Side-chain substitutions in a minibinder against an HPt domain

The target is an HPt domain-containing protein from Eubacteriales.

Target sequence: MITKEFCDEWDGVGLNVKDMIEHFMDSESMFLKYLYKFFDSADSVVLELTSAAEREDYQQMLFSAHALKGLAGNIGLNGVFLPAKKIVDDIRSGDHSQCGEEFRKLQENYYKAAGIAKKYKQA

Starting binder sequence: GMEHVFELIAKLRKAADEAEKAGKSKEEAFNAFQKIMKEELKKNYTPALKDAAHALISDLRQILHGADPEEFYDMVRKALDKAEEEAKKLS

This is the structural model for those sequences.
Amino acid sequence: MITKEFCDEWDGVGLNVKDMIEHFMDSESMFLKYLYKFFDSADSVVLELTSAAEREDYQQMLFSAHALKGLAGNIGLNGVFLPAKKIVDDIRSGDHSQCGEEFRKLQENYYKAAGIAKKYKQA
Amino acid sequence: GMEHVFELIAKLRKAADEAEKAGKSKEEAFNAFQKIMKEELKKNYTPALKDAAHALISDLRQILHGADPEEFYDMVRKALDKAEEEAKKLS
């Protein structure tokens, strides 16, 4: 169910719903299927990234952020995709200085997005 | 019913090969793949073609955003191989 409220909430985490439906062959049902499927896969990856960030294990952060980059990018969830990409790029260049802050942005946006998904999946 | 699915896969494989030879970015190549899928669904719509196109676009988007440029085309071809194997099982 694609209402203005639905679109506005997803905009708040950097997901342009109308744009993404276009990228999913103009199919609302296809986009929603893969949007909700993202959370089935992403929870474990976010938990792994969280643990790695707490330990400052940058090799594991790179691995988990790289996986999350692909998953989030698929559905256009930029609130998660962009911090994940930044973590990957920074660690690959030997720069760990922003990883904690980018992780906190990612975590905040992920759980906000998960809350939106739960709200509308149950409706 | 699967003939249009195999035709789509063949067209995407040719497009990937041509884009790689032309030095296209992964974004440019993906736009071409998406255009091909939209056109084929308009011309030859079947439920099987829709299902195959939907699975491919999801896989190709994940590759677009996750893959490094040097591995992009190889990963695209692997996704097409997977789609072809799945189509053979259903035919």
């Amino acid at each position: 169910m694609i209402t203005k409220e639905f679109c506005d909430e997803w905009d708040g985490v950097g997901l342009n719903v109308k744009d993404m439906i276009e990228h999913f062959m103009d199919s609302e049902s296809m986009f929603l299927k893969y949007l909700y499927k993202f959370f089935d896969s992403a929870d474990s990856v976010v938990l792994e990234l969280t643990s790695a960030a707490e330990r400052e294990d940058y090799q594991q952060m790179l691995f988990s952020a790289h996986a999350l980059k692909g998953l989030a990018g698929n559905i256009g969830l930029n609130g998660v995709f962009l911090p994940a990409k930044k973590i990957v790029d920074d660690i690959r260049s030997g720069d760990h200085s922003q990883c904690g802050e980018e992780f906190r942005k990612l975590q905040e946006n992920y759980y906000k997005a998960a809350g939106i998904a739960k709200k509308y999946k149950q409706a | 019913g699967m003939e249009h699915v195999f035709e789509l896969i063949a067209k995407l494989r040719k497009a990937a090969d041509e884009a790689e030879k032309a030095g296209k970015s992964k974004e440019e190549a993906f736009n071409a793949f998406q255009k091909i899928m939209k056109e084929e669904l308009k011309k030859n719509y079947t439920p099987a073609l829709k299902d195959a196109a939907h699975a491919l676009i999801s896989d190709l988007r994940q590759i677009l955003h996750g893959a490094d440029p040097e591995e992009f085309y190889d990963m695209v071809r692997k996704a097409l191989d997977k789609a072809e194997e799945e189509a053979k099982k259903l035919s």

All structures and binding effects described here are computed, not measured.

The first design makes the binder substitution Arg61Gln, in helix 3. The starting binder cannot be placed reliably on the target, so Arg61 has no known partners. Predicted binding is essentially unchanged. The placement stays uncertain, and the starting sequence remains the template, the best design so far and the one we edit next.

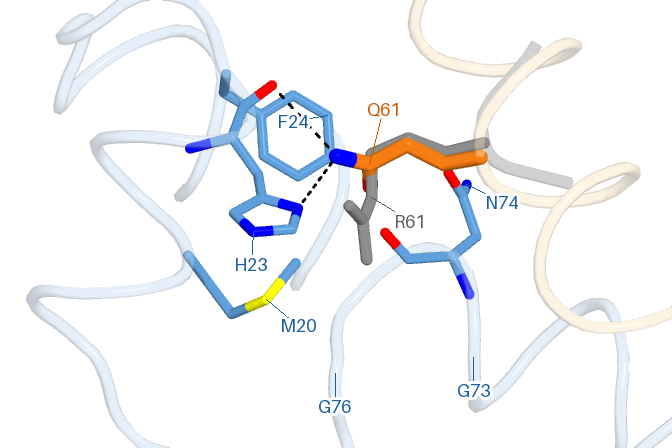
Arg61Gln near target His23, Phe24 and Asn74, with the old side chain gray, the new one orange and target residues blue. Dashes in these pictures mark polar contacts in a single prediction; some don't hold up in repeat predictions, and the text doesn't count them.

Next comes Asp51Glu, also in helix 3 and likewise without known partners. This is predicted to strengthen binding, and it becomes the template. The binder now has a defined position, with Glu51 forming a salt bridge to target Lys33. Glutamate's extra methylene probably brings the negative charge within reach of the lysine.

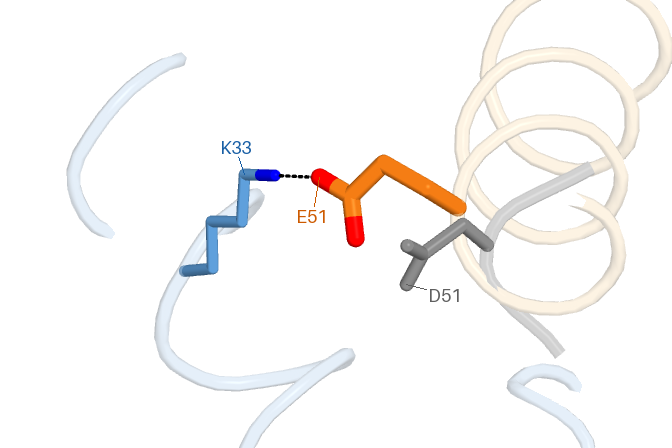
Asp51Glu with target Lys33.

Gly66Ala changes a helix 3 residue whose backbone hydrogen-bonds to the target's His66. Predicted binding is reduced, and the docking becomes uncertain. Glycine lets a backbone approach closely, so even a methyl group may crowd this spot.

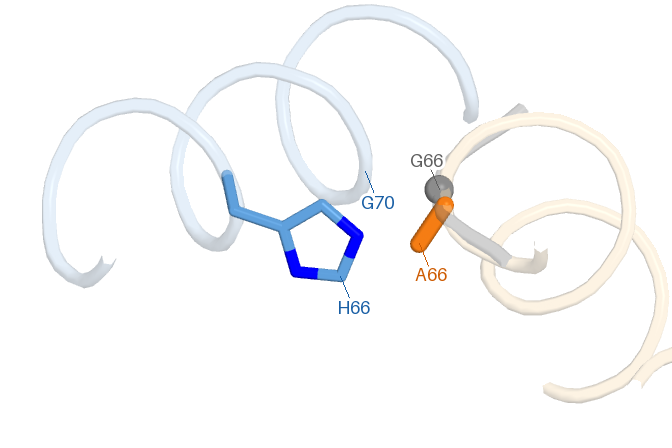
Gly66Ala with target His66 and Gly70.

Binder Gln62, one turn earlier, rests against target Gly70, Leu71 and Asn74. Gln62Tyr is predicted to impair binding. No reliable arrangement remains, perhaps because a rigid ring fits this surface less well than a flexible glutamine.

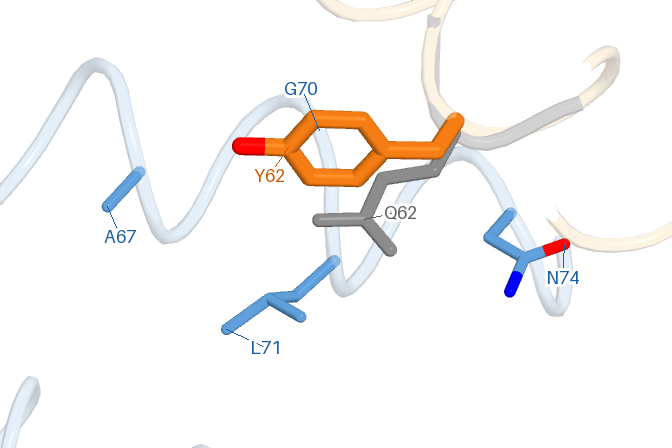
Gln62Tyr with target Gly70, Leu71 and Asn74.

Gly66Ser puts a small polar side chain at the backbone contact with target His66. It is predicted to weaken binding, leaving the binder's position unresolved. Alanine and serine behave alike, which suggests that space matters more here than polarity.

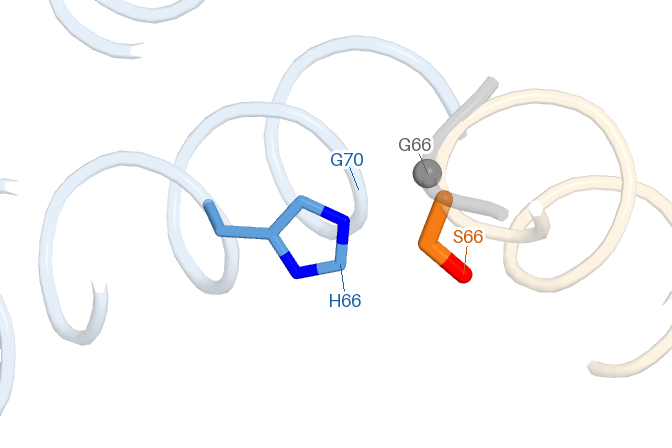
Gly66Ser with target His66 and Gly70.

Glu71Asp shortens a helix 4 residue that only grazes target His66. Predicted binding stays about the same, and the template stands. Aspartate makes no consistent contact, so the original touch probably contributes little.

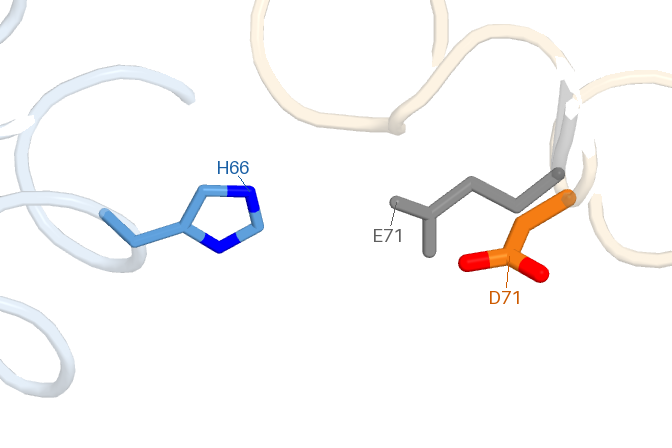
Glu71Asp with target His66.

In the template, binder Arg61 lies against target His23, Phe24 and Asn74 and hydrogen-bonds to the backbone of Gly73 and Asn74. Arg61His is predicted to weaken binding greatly. The complex is no longer well defined; a short, stiff ring may be unable to follow arginine's path.

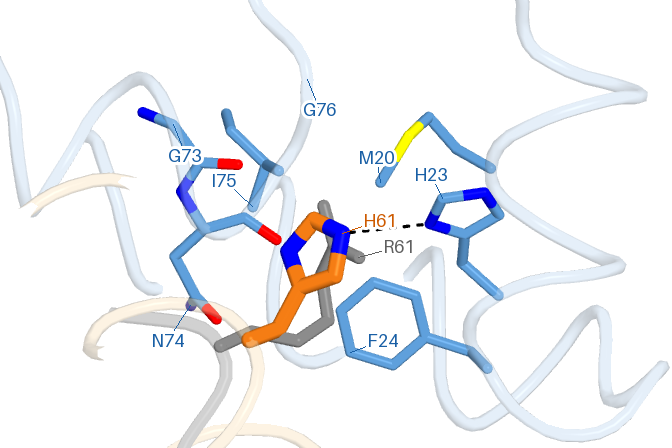
Arg61His with target His23, Phe24, Gly73 and Asn74.

His65Asn/Asp68Thr alters a histidine resting on target Gly73 and a loop aspartate paired with target Arg92. Predicted binding is sharply reduced, with no dependable docking. Threonine cannot form the salt bridge and asparagine offers less packing surface, but their effects cannot be separated.

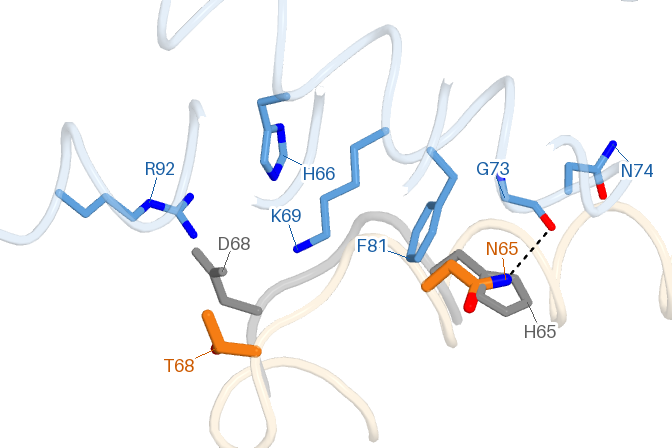
His65Asn/Asp68Thr with target Gly73, Phe81 and Arg92.

Gln62Tyr/Gly66Asn changes both the packing on target Gly70, Leu71 and Asn74 and the backbone contact with target His66. The pair is predicted to impair binding severely, and the placement becomes uncertain. Added bulk at two closely fitting positions is a plausible cause.

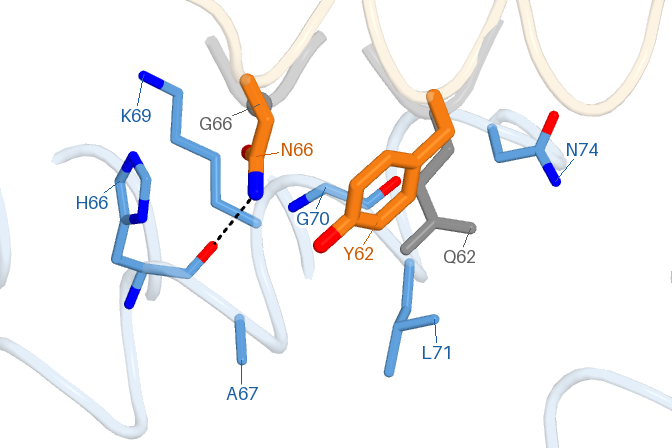
Gln62Tyr/Gly66Asn with target His66, Gly70, Leu71 and Asn74.

Arg61Tyr replaces the arginine that spans target His23, Phe24, Gly73 and Asn74. Predicted binding falls steeply. As with histidine, the binder finds no clear position, suggesting that this site accommodates rings poorly.

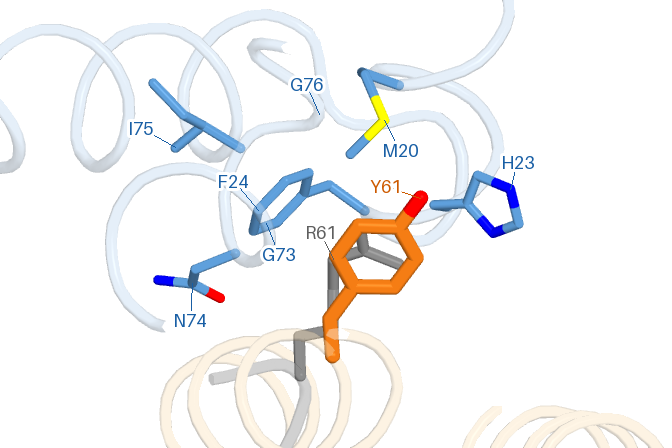
Arg61Tyr with target His23, Phe24, Gly73 and Asn74.

His54Phe/Ile57Leu changes neighbors on helix 3: His54 contacts target Met30, and Ile57 just brushes target His23 and Met25. The pair is predicted to strengthen binding greatly and becomes the template. Phe54 covers target Phe24, Met25, Ser27 and Met30, while Leu57 meets Phe24 and Met25. Binder Lys50 and His65 also reach target Met30 and Phe81, respectively, and Arg61 shifts its hydrogen bonding to the target's His23 backbone. Better burial of a largely nonpolar patch is the likely reason, though neither substitution can take the credit alone.

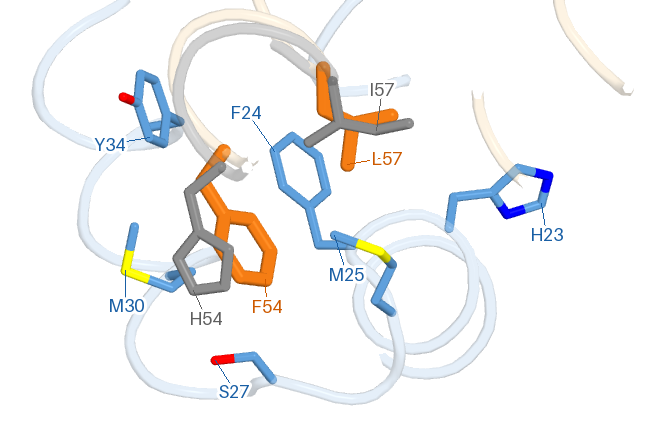
His54Phe/Ile57Leu with target Phe24, Met25, Ser27 and Met30.

Arg61Lys/Gln62Tyr alters the arginine now lying on target His23 and Asn74 and the glutamine on Gly70, Leu71 and Asn74. Predicted binding is much reduced. Lys61 touches target Phe24 and Asn74 without a hydrogen bond, Tyr62 loses Asn74, and binder His65 leaves Phe81. Tyrosine was unfavorable alone on an earlier template, so the loss cannot simply be assigned to lysine.

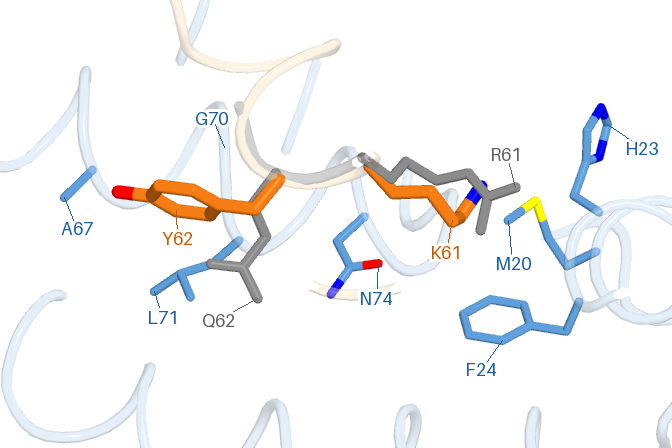
Arg61Lys/Gln62Tyr with target His23, Phe24, Gly70, Leu71 and Asn74.

On helix 2, Met37Tyr/Leu41Ser replaces one residue that skims target Met25 and another that sits against it. This is predicted to weaken binding substantially. Both new residues contact Met25, but binder Gln34, Lys38 and Lys50 lose their contacts with target His23, Met25 and Met30, respectively. The pair may disturb the nonpolar packing that positions this helix.

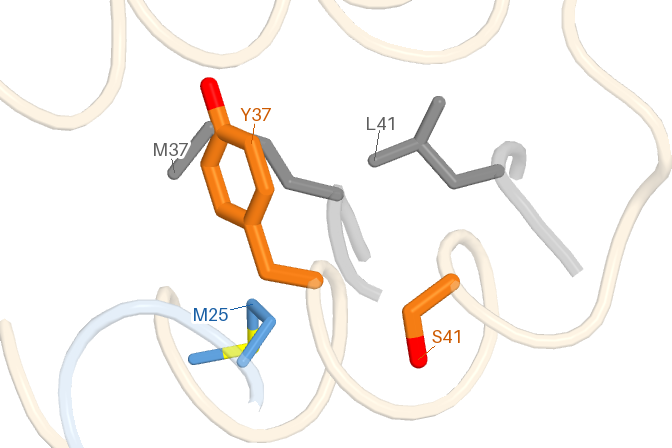
Met37Tyr/Leu41Ser with target Met25.

Binder Ser58 contacts target Tyr34 and hydrogen-bonds to Asn74, while His65 lies on target Gly73 and Phe81 and bonds to the Gly73 backbone. Ser58His/His65Asn is predicted to impair binding strongly. The docking becomes unreliable. Crowding at 58, lost packing at 65, or both could be responsible.

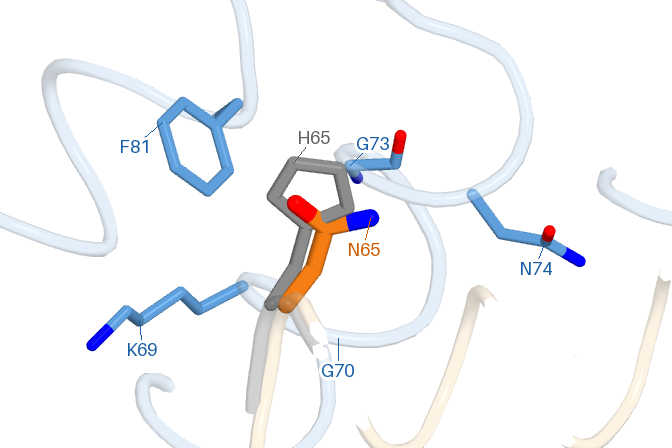
The His65Asn substitution with target Gly73 and Phe81.

Ser58Ala/His65Phe changes the same hydrogen-bonding partners of target Asn74 and Gly73. Predicted binding is reduced. Ala58 still touches target Tyr34, and Phe65 still covers Gly73 and Phe81, but both hydrogen bonds vanish and binder Gln62 slips off Asn74. Packing alone seems insufficient in this polar region.

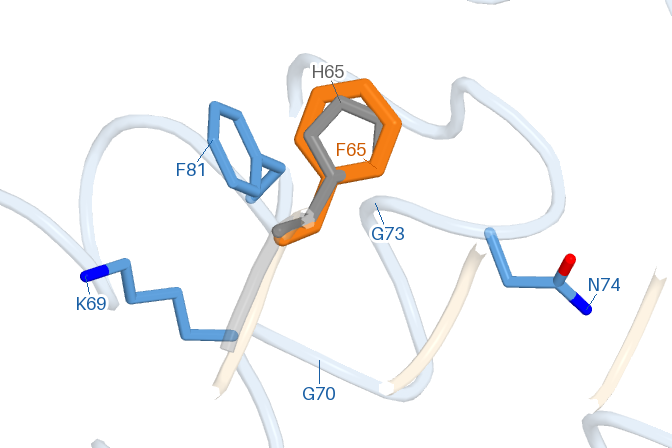
The His65Phe substitution with target Gly73 and Phe81.

Gln34Arg replaces a helix 2 residue that hydrogen-bonds to the backbone of target His23. It is predicted to improve binding and becomes the template. Arg34 only lightly touches target Glu22, His23 and Met25. Binder Met37 settles onto Met25, Arg61 exchanges its His23 hydrogen bond for renewed contacts with Phe24 and the Gly73 backbone, and His65 leaves Phe81. Attraction to Glu22 may help, but the contacts give no clear explanation.

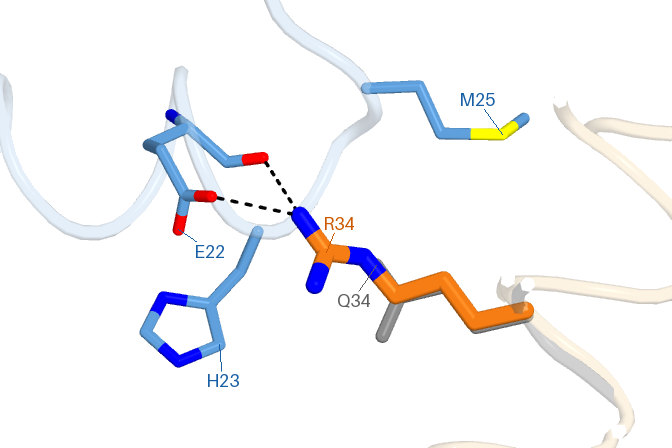
Gln34Arg with target Glu22, His23 and Met25.

Phe54Tyr adds a hydroxyl to the ring covering target Phe24, Met25, Ser27 and Met30. Predicted binding is about the same, so Phe54 stays. Tyrosine keeps the packing and hydrogen-bonds to the backbone of Phe24 and Met25. Those bonds may only repay the cost of removing water from the hydroxyl.

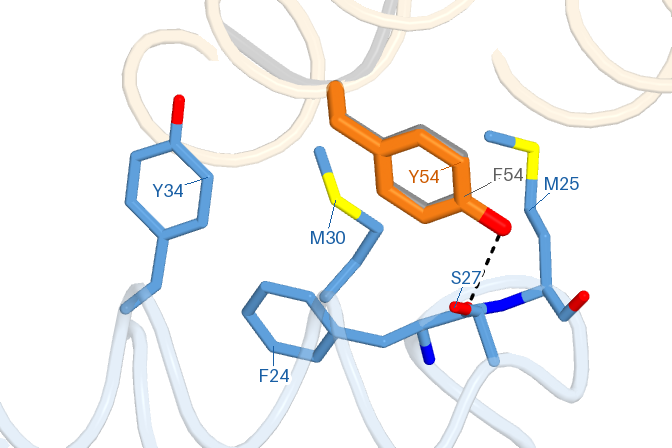
Phe54Tyr with target Phe24, Met25, Ser27 and Met30.

Arg61Ser shortens the side chain that contacts target His23, Phe24 and Asn74 and bonds to the Gly73 and Asn74 backbone. Predicted binding hardly changes, and the template keeps arginine. Ser61 hydrogen-bonds to target His23 and Asn74, while binder Phe30 and His65 pick up His23 and Phe81, respectively. These contacts may compensate, so neither length nor charge appears essential on this template.

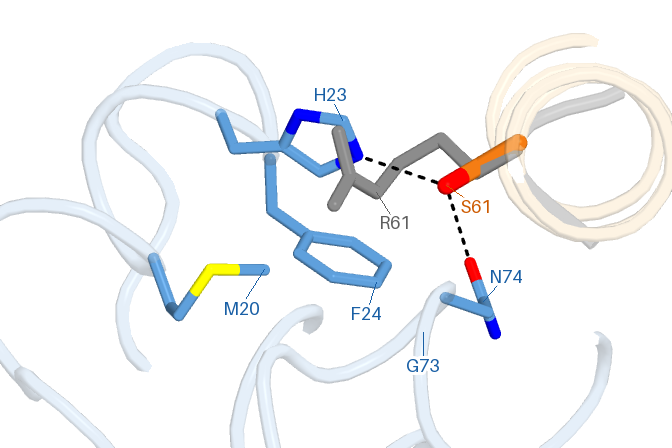
Arg61Ser with target His23, Phe24 and Asn74.

Leu57Gln puts an amide where leucine meets target Phe24 and Met25. It is predicted to weaken binding greatly. Gln57 keeps Met25 and bonds to the target's His23 backbone but loses Phe24; binder Met37 also leaves Met25, although His65 regains Phe81. The new contacts apparently cannot replace the nonpolar packing.

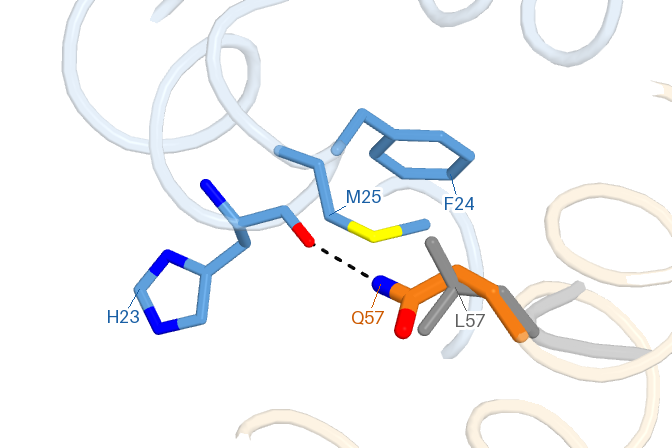
Leu57Gln with target His23, Phe24 and Met25.

The best design overall carries Gln34Arg/Asp51Glu/His54Phe/Ile57Leu. Its predicted binding is much stronger than that of the start, and its modelled interface is well defined.

Final binder sequence: GMEHVFELIAKLRKAADEAEKAGKSKEEAFNAFRKIMKEELKKNYTPALKEAAFALLSDLRQILHGADPEEFYDMVRKALDKAEEEAKKLS

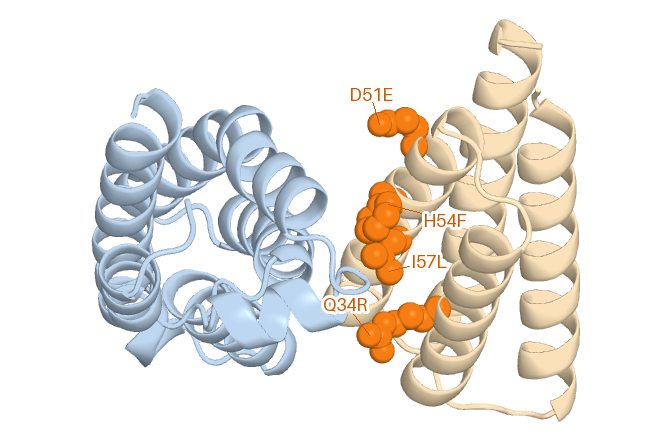
The final complex, with the target pale blue, the binder pale orange and the side chains that differ from the start as orange spheres.

The predictions favor a binder that covers the target's Phe24, Met25 and Met30 with an aromatic ring at 54, either phenylalanine or tyrosine, and leucine at 57, supported by Met37, Lys38, Leu41 and Lys50. They favor glutamate at 51 to reach target Lys33 and, less explicably, arginine at 34. The Asp68 salt bridge to target Arg92 is retained, though never tested alone.

Along the target's stretch from His66 to Asn74, they favor a close, polar fit: binder Ser58 and His65 as hydrogen-bonding partners, arginine or serine at 61, glutamine at 62 and glycine at 66. They disfavor rings at 61, tyrosine at 62, even small side chains at 66, glutamine at 57, and the joint removal of the hydrogen bonds at 58 and 65.